User: The target is an HTH HARE-type domain-containing protein from the Parcubacteria group.

Target sequence: MADHAEKVLGDRPKDQVLLSYLGTTKQIGTNPYGEYGLVSWPTIRPKGVRDKAYVVLSRSGKPMHFRAIAEAINSLQWTKKPAHHQTVHNELIKANNRFVLVGRGLYALREWGYTPGTVSQVMAEVIKKSGHSLTRQEVVQKVLEHRFVKENTILLNLQNRSIFSKDAEGKYFLA

Starting minibinder: NEFEYMKPFFEEALQSIELDIKEVLKKFKKHGPSKKDIKELKSLLKEAKDVKASKKQAKEEDQ

Computed backbone of the complex, before any changes:
């Protein structure tokens, strides 16, 4: 309800007056999406690129490329200084508690349940959690649940024998 | 040591892009270049340039 309250309430005159009052109080603000909240909230008054990216991704509900995130941030004009797409990319990698790189340049929110790390690290984690060796296809299938990557990327990483070993049956386990 | 944390992500991206470039070049050898394949190659080269620029910026900011 608070999200896009004007849209939900429609043309009811009493609701329009209430929305007008909420928009004038010093403690209540709106963000560029028309959502009401406390001006102390990062979703209403973001303090940096990470907060702005969070709002954009949360609104999207799905992973976005860092160039698209930068474009969305800039279209909302929170500040006069535009966010450069390379700065967005690097800040989101660093903020690994809030964001996950889930594909080539593609970011999701950590809270959506994606396993963090590089593709190689995700591969190691899926093998570790299985408790036994996995076939090549089992590794591919489990990794694709967490990543938007081509199979050839997974197969290249499986060639790293310092991380992955193969048993006599051709199944993979951690070295 | 923020750059050392970030470095594997840049390296992984560049390796993945290189695989795609090699795949497109195999198509050139087998079937000759198509307009679609040339556009894909240009896009992959631009993507690699962007990753290299991001890596450079991250390294400079850490120093």
């Amino acid at each position: 309800m608070a999200d896009h309250a004007e849209k939900v309430l429609g043309d009811r005159p009493k609701d329009q007056v209430l929305l007008s009052y909420l928009g004038t109080t010093k403690q209540i603000g709106t963000n560029p999406y028309g959502e009401y909240g406390l001006v102390s909230w990062p979703t209403i008054r973001p303090k940096g690129v990470r907060d702005k990216a969070y709002v954009v991704l949360s609104r999207s509900g799905k992973p976005m490329h860092f160039r698209a995130i930068a474009e969305a941030i800039n279209s909302l004009q929170w500040t006069k200084k535009p966010a450069h797409h390379q700065t967005v990319h690097n800040e989101l990698i660093k903020a690994n508690n809030r964001f996950v790189l889930v594909g080539r340049g593609l970011y999701a929110l950590r809270e959506w349940g994606y396993t963090p790390g590089t593709v190689s690290q995700v591969m190691a984690e899926v093998i570790k959690k299985s408790g036994h060796s996995l076939t090549r296809q089992e590794v591919v299938q489990k990794v694709l649940e967490h990543r938007f990557v081509k199979e050839n990327t997974i197969l290249l990483n499986l060639q790293n024998r310092s991380i992955f070993s193969k048993d006599a049956e051709g199944k993979y386990f951690l070295a | 040591n923020e750059f050392e944390y970030m470095k594997p992500f840049f390296e992984e991206a560049l390796q993945s892009i290189e695989l795609d470039i090699k795949e497109v070049l195999k198509k050139f050898k087998k079937h000759g270049p198509s307009k679609k394949d040339i556009k894909e190659l240009k896009s992959l080269l631009k993507e690699a340039k962007d990753v290299k620029a991001s890596k450079k910026q991250a390294k400079e900011e850490d120093q």

Reply: All structures here are models, so every effect on binding is a prediction, not a measurement.

User: What happens with E12D and Q57L together?

Reply: Predicted binding is improved, and this mutant becomes the running best. In the binder's first helix, the shorter D12 still sits against target T118 and V119, keeping the hydrogen bond to the V119 backbone but losing the one to S120. In the second helix, L57 rests on target Q86, which Q57 only grazed, and binder A53 and S54 settle there too. Closer packing may help, but neither substitution can be credited alone.

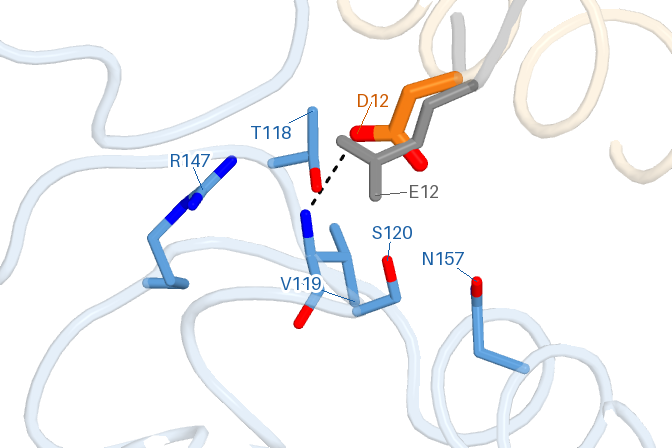
E12D near target T118, V119 and S120, with the old side chain gray, the new one orange and target residues blue. Throughout, dashed lines are the polar contacts of just the one model drawn; the description keeps to bonds found in a majority of the models.

User: How about adding Q15T and K46P?

Reply: Computed binding goes down sharply, and no reliable pose emerges, so both are dropped. Binder Q15 lay against target L156, while K46 is in the second helix. Proline lacks the backbone NH that a helix needs, making it a plausible culprit, though threonine could contribute.

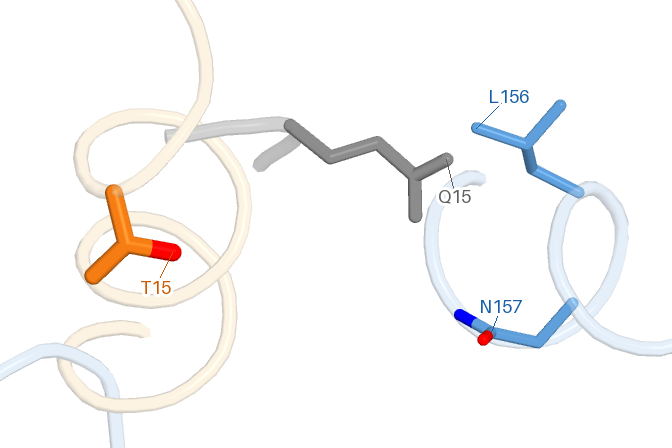
Q15T beside target L156 and N157, with the mutant laid onto the earlier design's pose.

User: What does A13M do, in the first helix?

Reply: The modelled interface improves, and M13 joins the running best. Alanine hardly reached target R104, whereas methionine packs against H89, L101 and R104. Its long, flexible, nonpolar side chain probably fills space that was empty. Elsewhere, binder D50 gains contact with target F66 and a hydrogen bond to Q86, although binder F10 loses touch with H89.

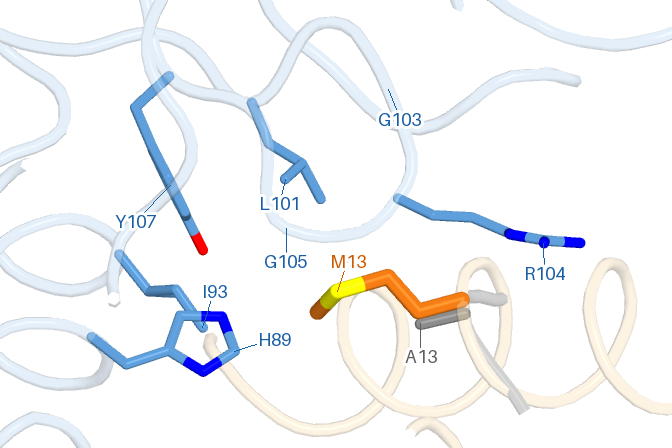
A13M among target H89, I93, L101 and R104.

User: And D50E, in the second helix?

Reply: Predicted binding is reduced, so D50 stays. The aspartate forms a salt bridge with target R67, touches F66 and hydrogen-bonds to H85 and Q86. Glutamate preserves most of this but loses the side-chain bond to Q86, and binder S54 no longer packs against target H89. The charge seems suitable, but the extra length apparently fits less well.

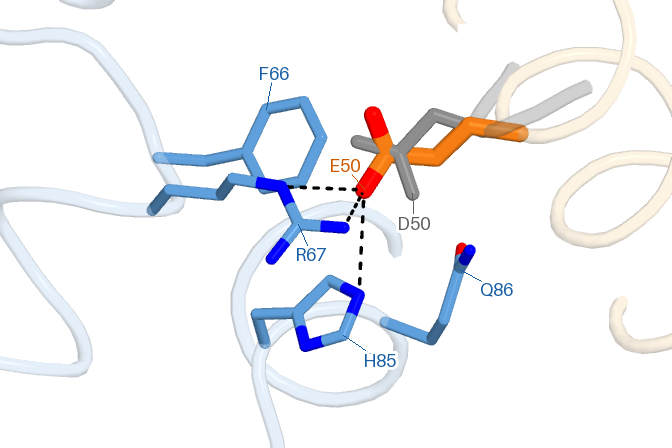
D50E with target F66, R67, H85 and Q86.

User: How does F9Q fare?

Reply: The modelled interface deteriorates badly, and the running best keeps F9. This first-helix ring lies across target I93, L101, G117 and T118, while glutamine reaches only I93. A polar amide is probably a poor substitute for a broad nonpolar face on this largely hydrophobic patch.

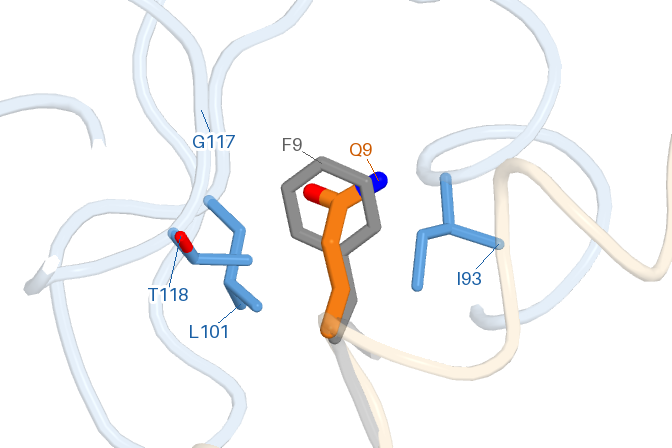
F9Q against target I93, L101, G117 and T118.

User: What about A58S, near the end of the second helix?

Reply: Computed binding falls steeply, so A58 remains. Both alanine and serine merely brush target N90, and the only contact lost is between binder D50 and target F66. Serine favors helices less than alanine does, but the contacts don't explain so large a drop.

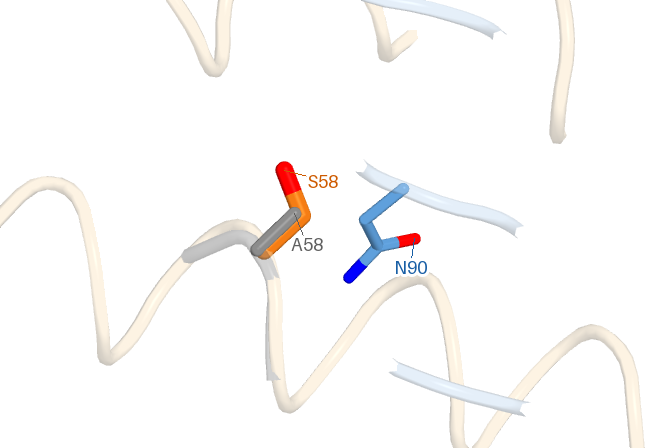
A58S next to target N90.

User: What if position 50 gets asparagine, D50N?

Reply: Predicted binding is greatly reduced, and the mutant is set aside. Asparagine is about the size of aspartate but neutral. The salt bridge to target R67 and the hydrogen bonds to H85 and Q86 disappear, and binder S54 lets go of target H89. Since glutamate costs less, the negative charge appears to matter more than exact length.

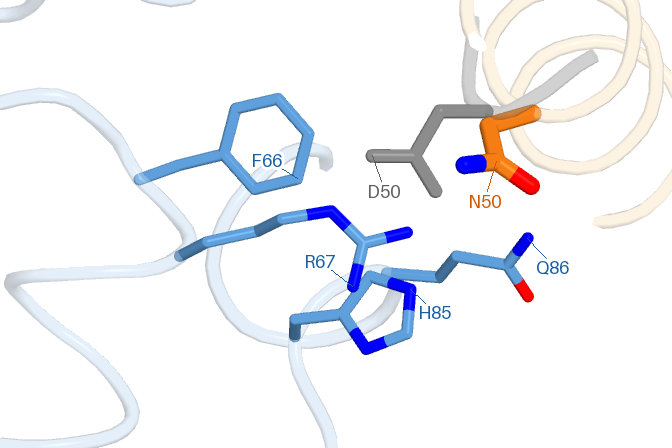
D50N facing target F66, R67, H85 and Q86.

User: And D20W combined with D50M?

Reply: The modelled interface deteriorates severely, with no trustworthy pose, and neither is kept. Binder D20, in the first helix, paired with target R104 and K150, just as D50 paired with R67. Replacing both acids with larger, uncharged residues presumably leaves those positive groups without partners, though the blame cannot be divided.

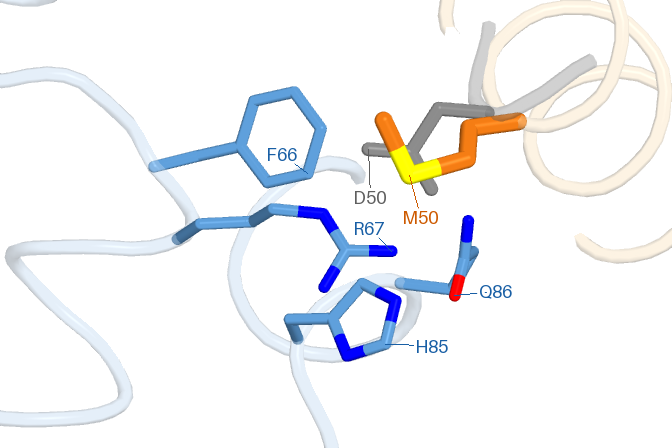
D50M near target F66, R67, H85 and Q86, with the mutant superimposed on the earlier design's pose.

User: What comes of E2F, at the start of the first helix?

Reply: Computed binding goes down, so E2 is retained. Either side chain lies against target K94, while binder D50 loses its F66 contact and a hydrogen bond to Q86. An acid may suit the neighboring lysine better than a ring does, but the running best shows no salt bridge there, so the cause is uncertain.

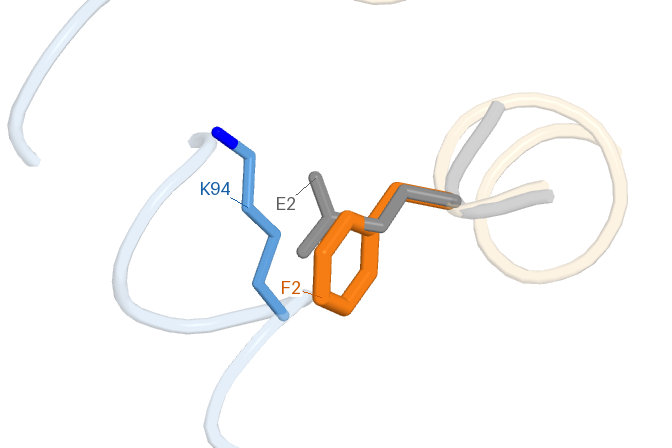
E2F alongside target K94.

User: How do Y5L and F9I do as a pair?

Reply: Predicted binding is reduced, and both are discarded. Binder Y5 packed against target I93 and N96 and hydrogen-bonded to N96, whereas leucine finds no stable contact. I9, like Q9, touches only I93. A new salt bridge from binder D12 to target R147 doesn't compensate. Being hydrophobic seems insufficient without the reach of the rings, though the two effects aren't separated.

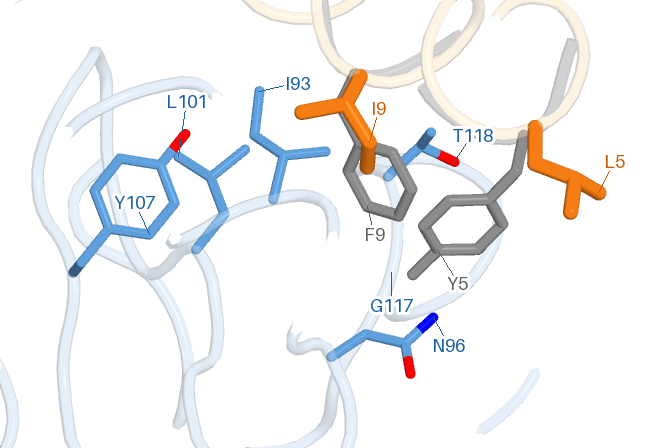
Y5L and F9I by target I93, N96, L101, G117 and T118.

User: What about E23A with S54T?

Reply: The modelled interface deteriorates, leaving the running best as it is. Binder E23 only skimmed target N152, and alanine has no lasting contact. In the second helix, T54 keeps the backbone hydrogen bond to target N90 and packs against Q86 and H89, but loses serine's bond to H89. Binder D50 also loses its bonds to Q86. The added methyl may crowd this polar cluster, although E23A could share responsibility.

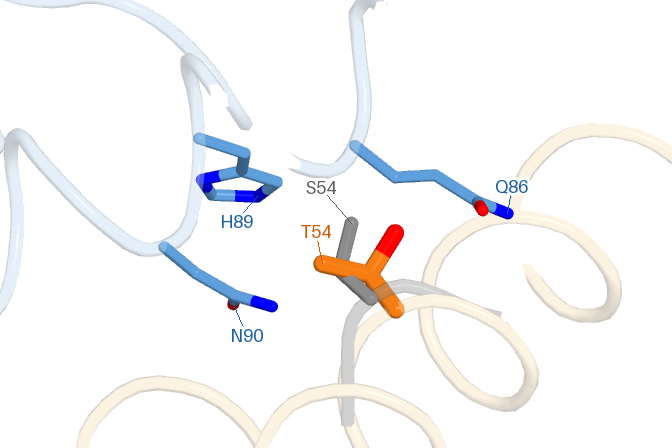
S54T among target Q86, H89 and N90.

User: What is the effect of D20S?

Reply: Computed binding drops, so D20 stays. Serine hydrogen-bonds to target R104 but cannot replace the salt bridges to R104 and K150. Binder E23 picks up K150, yet M13 loses its contact with R104 and S16 its hydrogen bonds to it. The aspartate may hold that arginine in place for its neighbors.

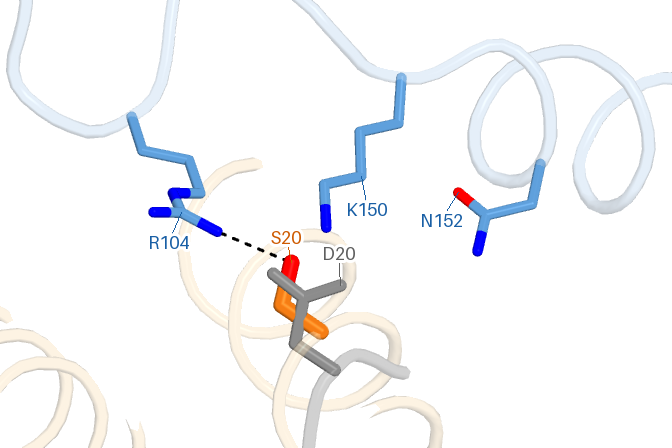
D20S near target R104, K150 and N152.

User: And D20E together with A53Q?

Reply: Predicted binding is reduced, and neither carries forward. E20 keeps the salt bridge to target R104 but only packs against K150, and binder S16 loses its backbone bond to R104. In the second helix, Q53 adds a hydrogen bond to target Q86, which alanine simply touched. Aspartate's length may be better for bridging both positive residues, but the pairing leaves that unproven.

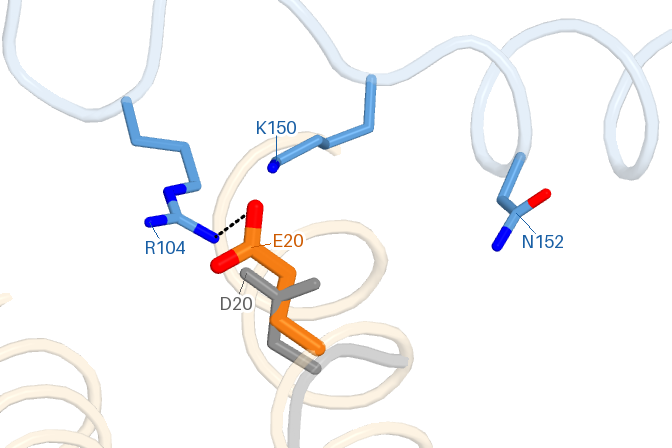
D20E with target R104, K150 and N152.

User: What does E47H do, in the second helix?

Reply: Computed binding goes down a long way, so E47 is kept. The glutamate forms a salt bridge with target R104, whereas histidine makes only glancing contact with target H65. Binder D50 also loosens its hold on F66 and Q86. A mostly neutral ring probably cannot stand in for an acid beside this arginine.

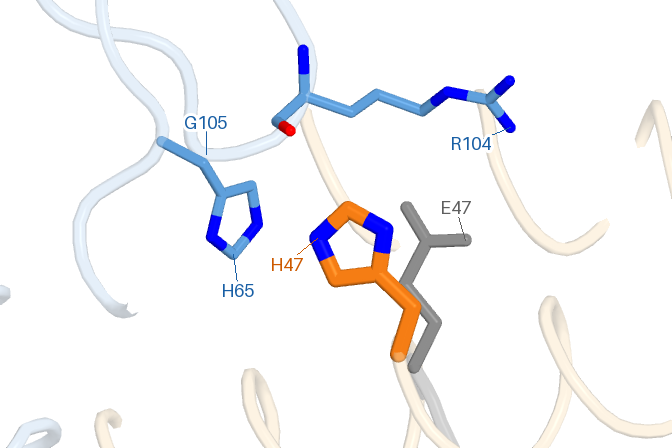
E47H near target H65, R104 and G105.

User: How does E47Q compare?

Reply: The modelled interface deteriorates relative to the running best, though less than with histidine, and E47 again stays. Glutamine has glutamate's shape, yet scarcely meets target R104. Both substitutions lose the salt bridge, which points to charge as the useful feature.

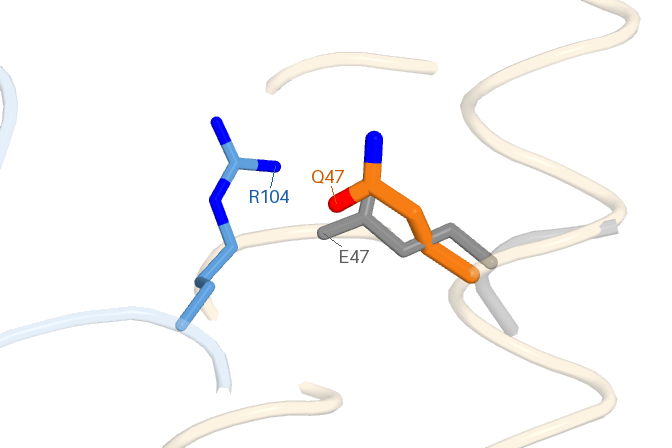
E47Q beside target R104.

User: What about E23I, in the first helix?

Reply: Predicted binding is essentially unchanged, and the running best keeps E23. Isoleucine, like glutamate, just brushes target N152, so this peripheral position seems tolerant. That hints that S54T was the costlier partner of E23A, although alanine alone is untested.

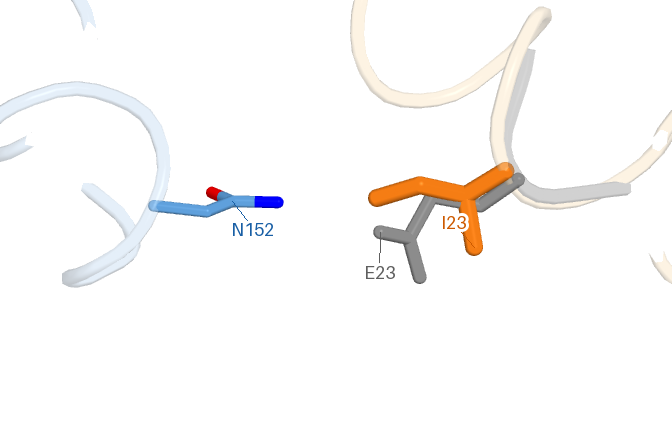
E23I next to target N152.

User: And L57F?

Reply: Computed binding goes down, so L57 remains. The ring extends leucine's contact with target Q86 to T87 and N90. However, binder D50 loses its F66 contact and its backbone bond to Q86, and binder E61 comes near target E91, a like charge. The extra bulk may shift the second helix unfavorably.

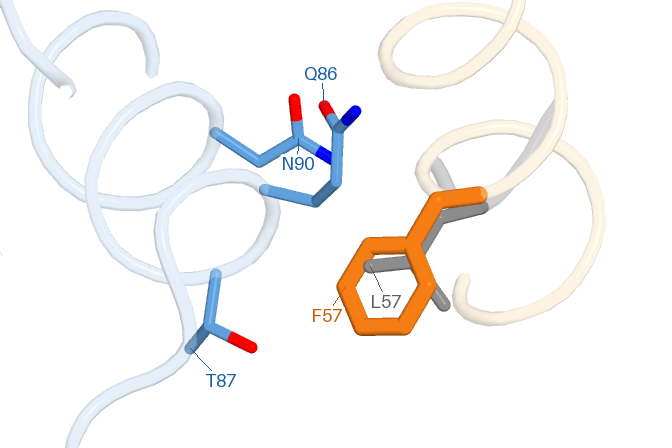
L57F against target Q86, T87 and N90.

User: What happens with K36E, early in the second helix?

Reply: Predicted binding is improved, and this mutant becomes the running best. Neither lysine nor glutamate makes a persistent contact with the target, so the contacts offer no explanation. An acid near a helix's N-terminus can stabilize it, and a more negative binder might suit this positively charged site, but both ideas are conjecture.

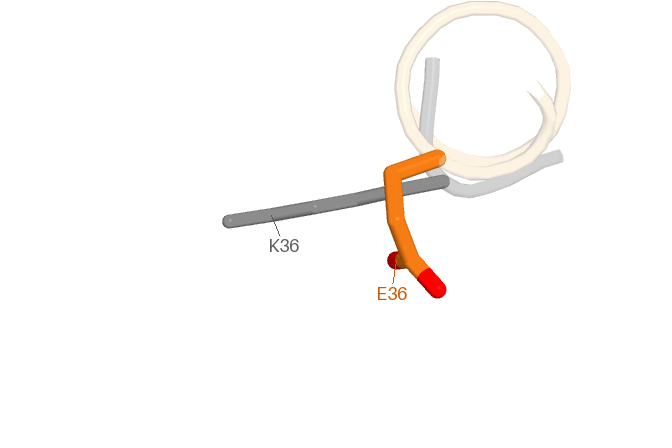
K36E, with no target residue close enough to be drawn.

User: Which design is best overall?

Reply: It is the one carrying E12D, A13M, K36E and Q57L, whose interface is confidently modelled and whose predicted binding is greatly improved over the start.

Final sequence: NEFEYMKPFFEDMLQSIELDIKEVLKKFKKHGPSKEDIKELKSLLKEAKDVKASKKLAKEEDQ

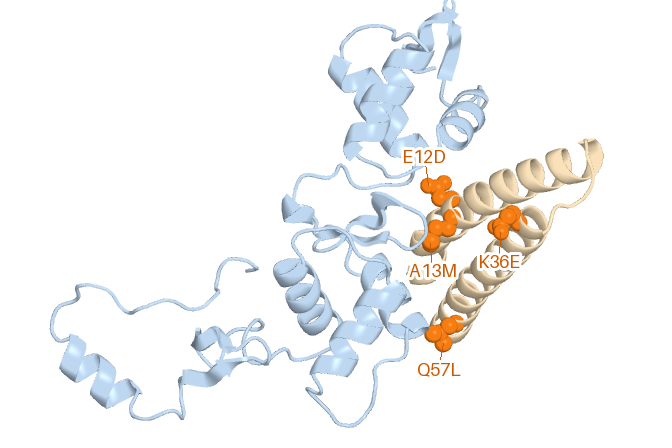
The whole final complex, with the target pale blue, the binder pale orange and side chains that differ from the start as orange spheres.

User: What does this target want from a binder?

Reply: The predictions favor a first helix that covers the surface around target I93 and L101 with large side chains: an aromatic ring at binder position 9, methionine at 13 and probably tyrosine at 5, supported by M6 and F10.

They also favor acids facing the target's positive residues. Binder D20 pairs with R104 and K150, E47 with R104, and D50 with R67. Aspartate beats glutamate at 50, and perhaps at 20. Small binder serines add hydrogen bonds, S16 to target R104 and S54 to Q86 and H89, while leucine at 57 does better than phenylalanine. Position 23 appears tolerant, and the preferences for E2, E36 and A58 lack a clear explanation.

The models argue against neutralizing the salt-bridging acids, replacing the ring at 9, adding bulk near target Q86 and, probably, putting proline within a helix.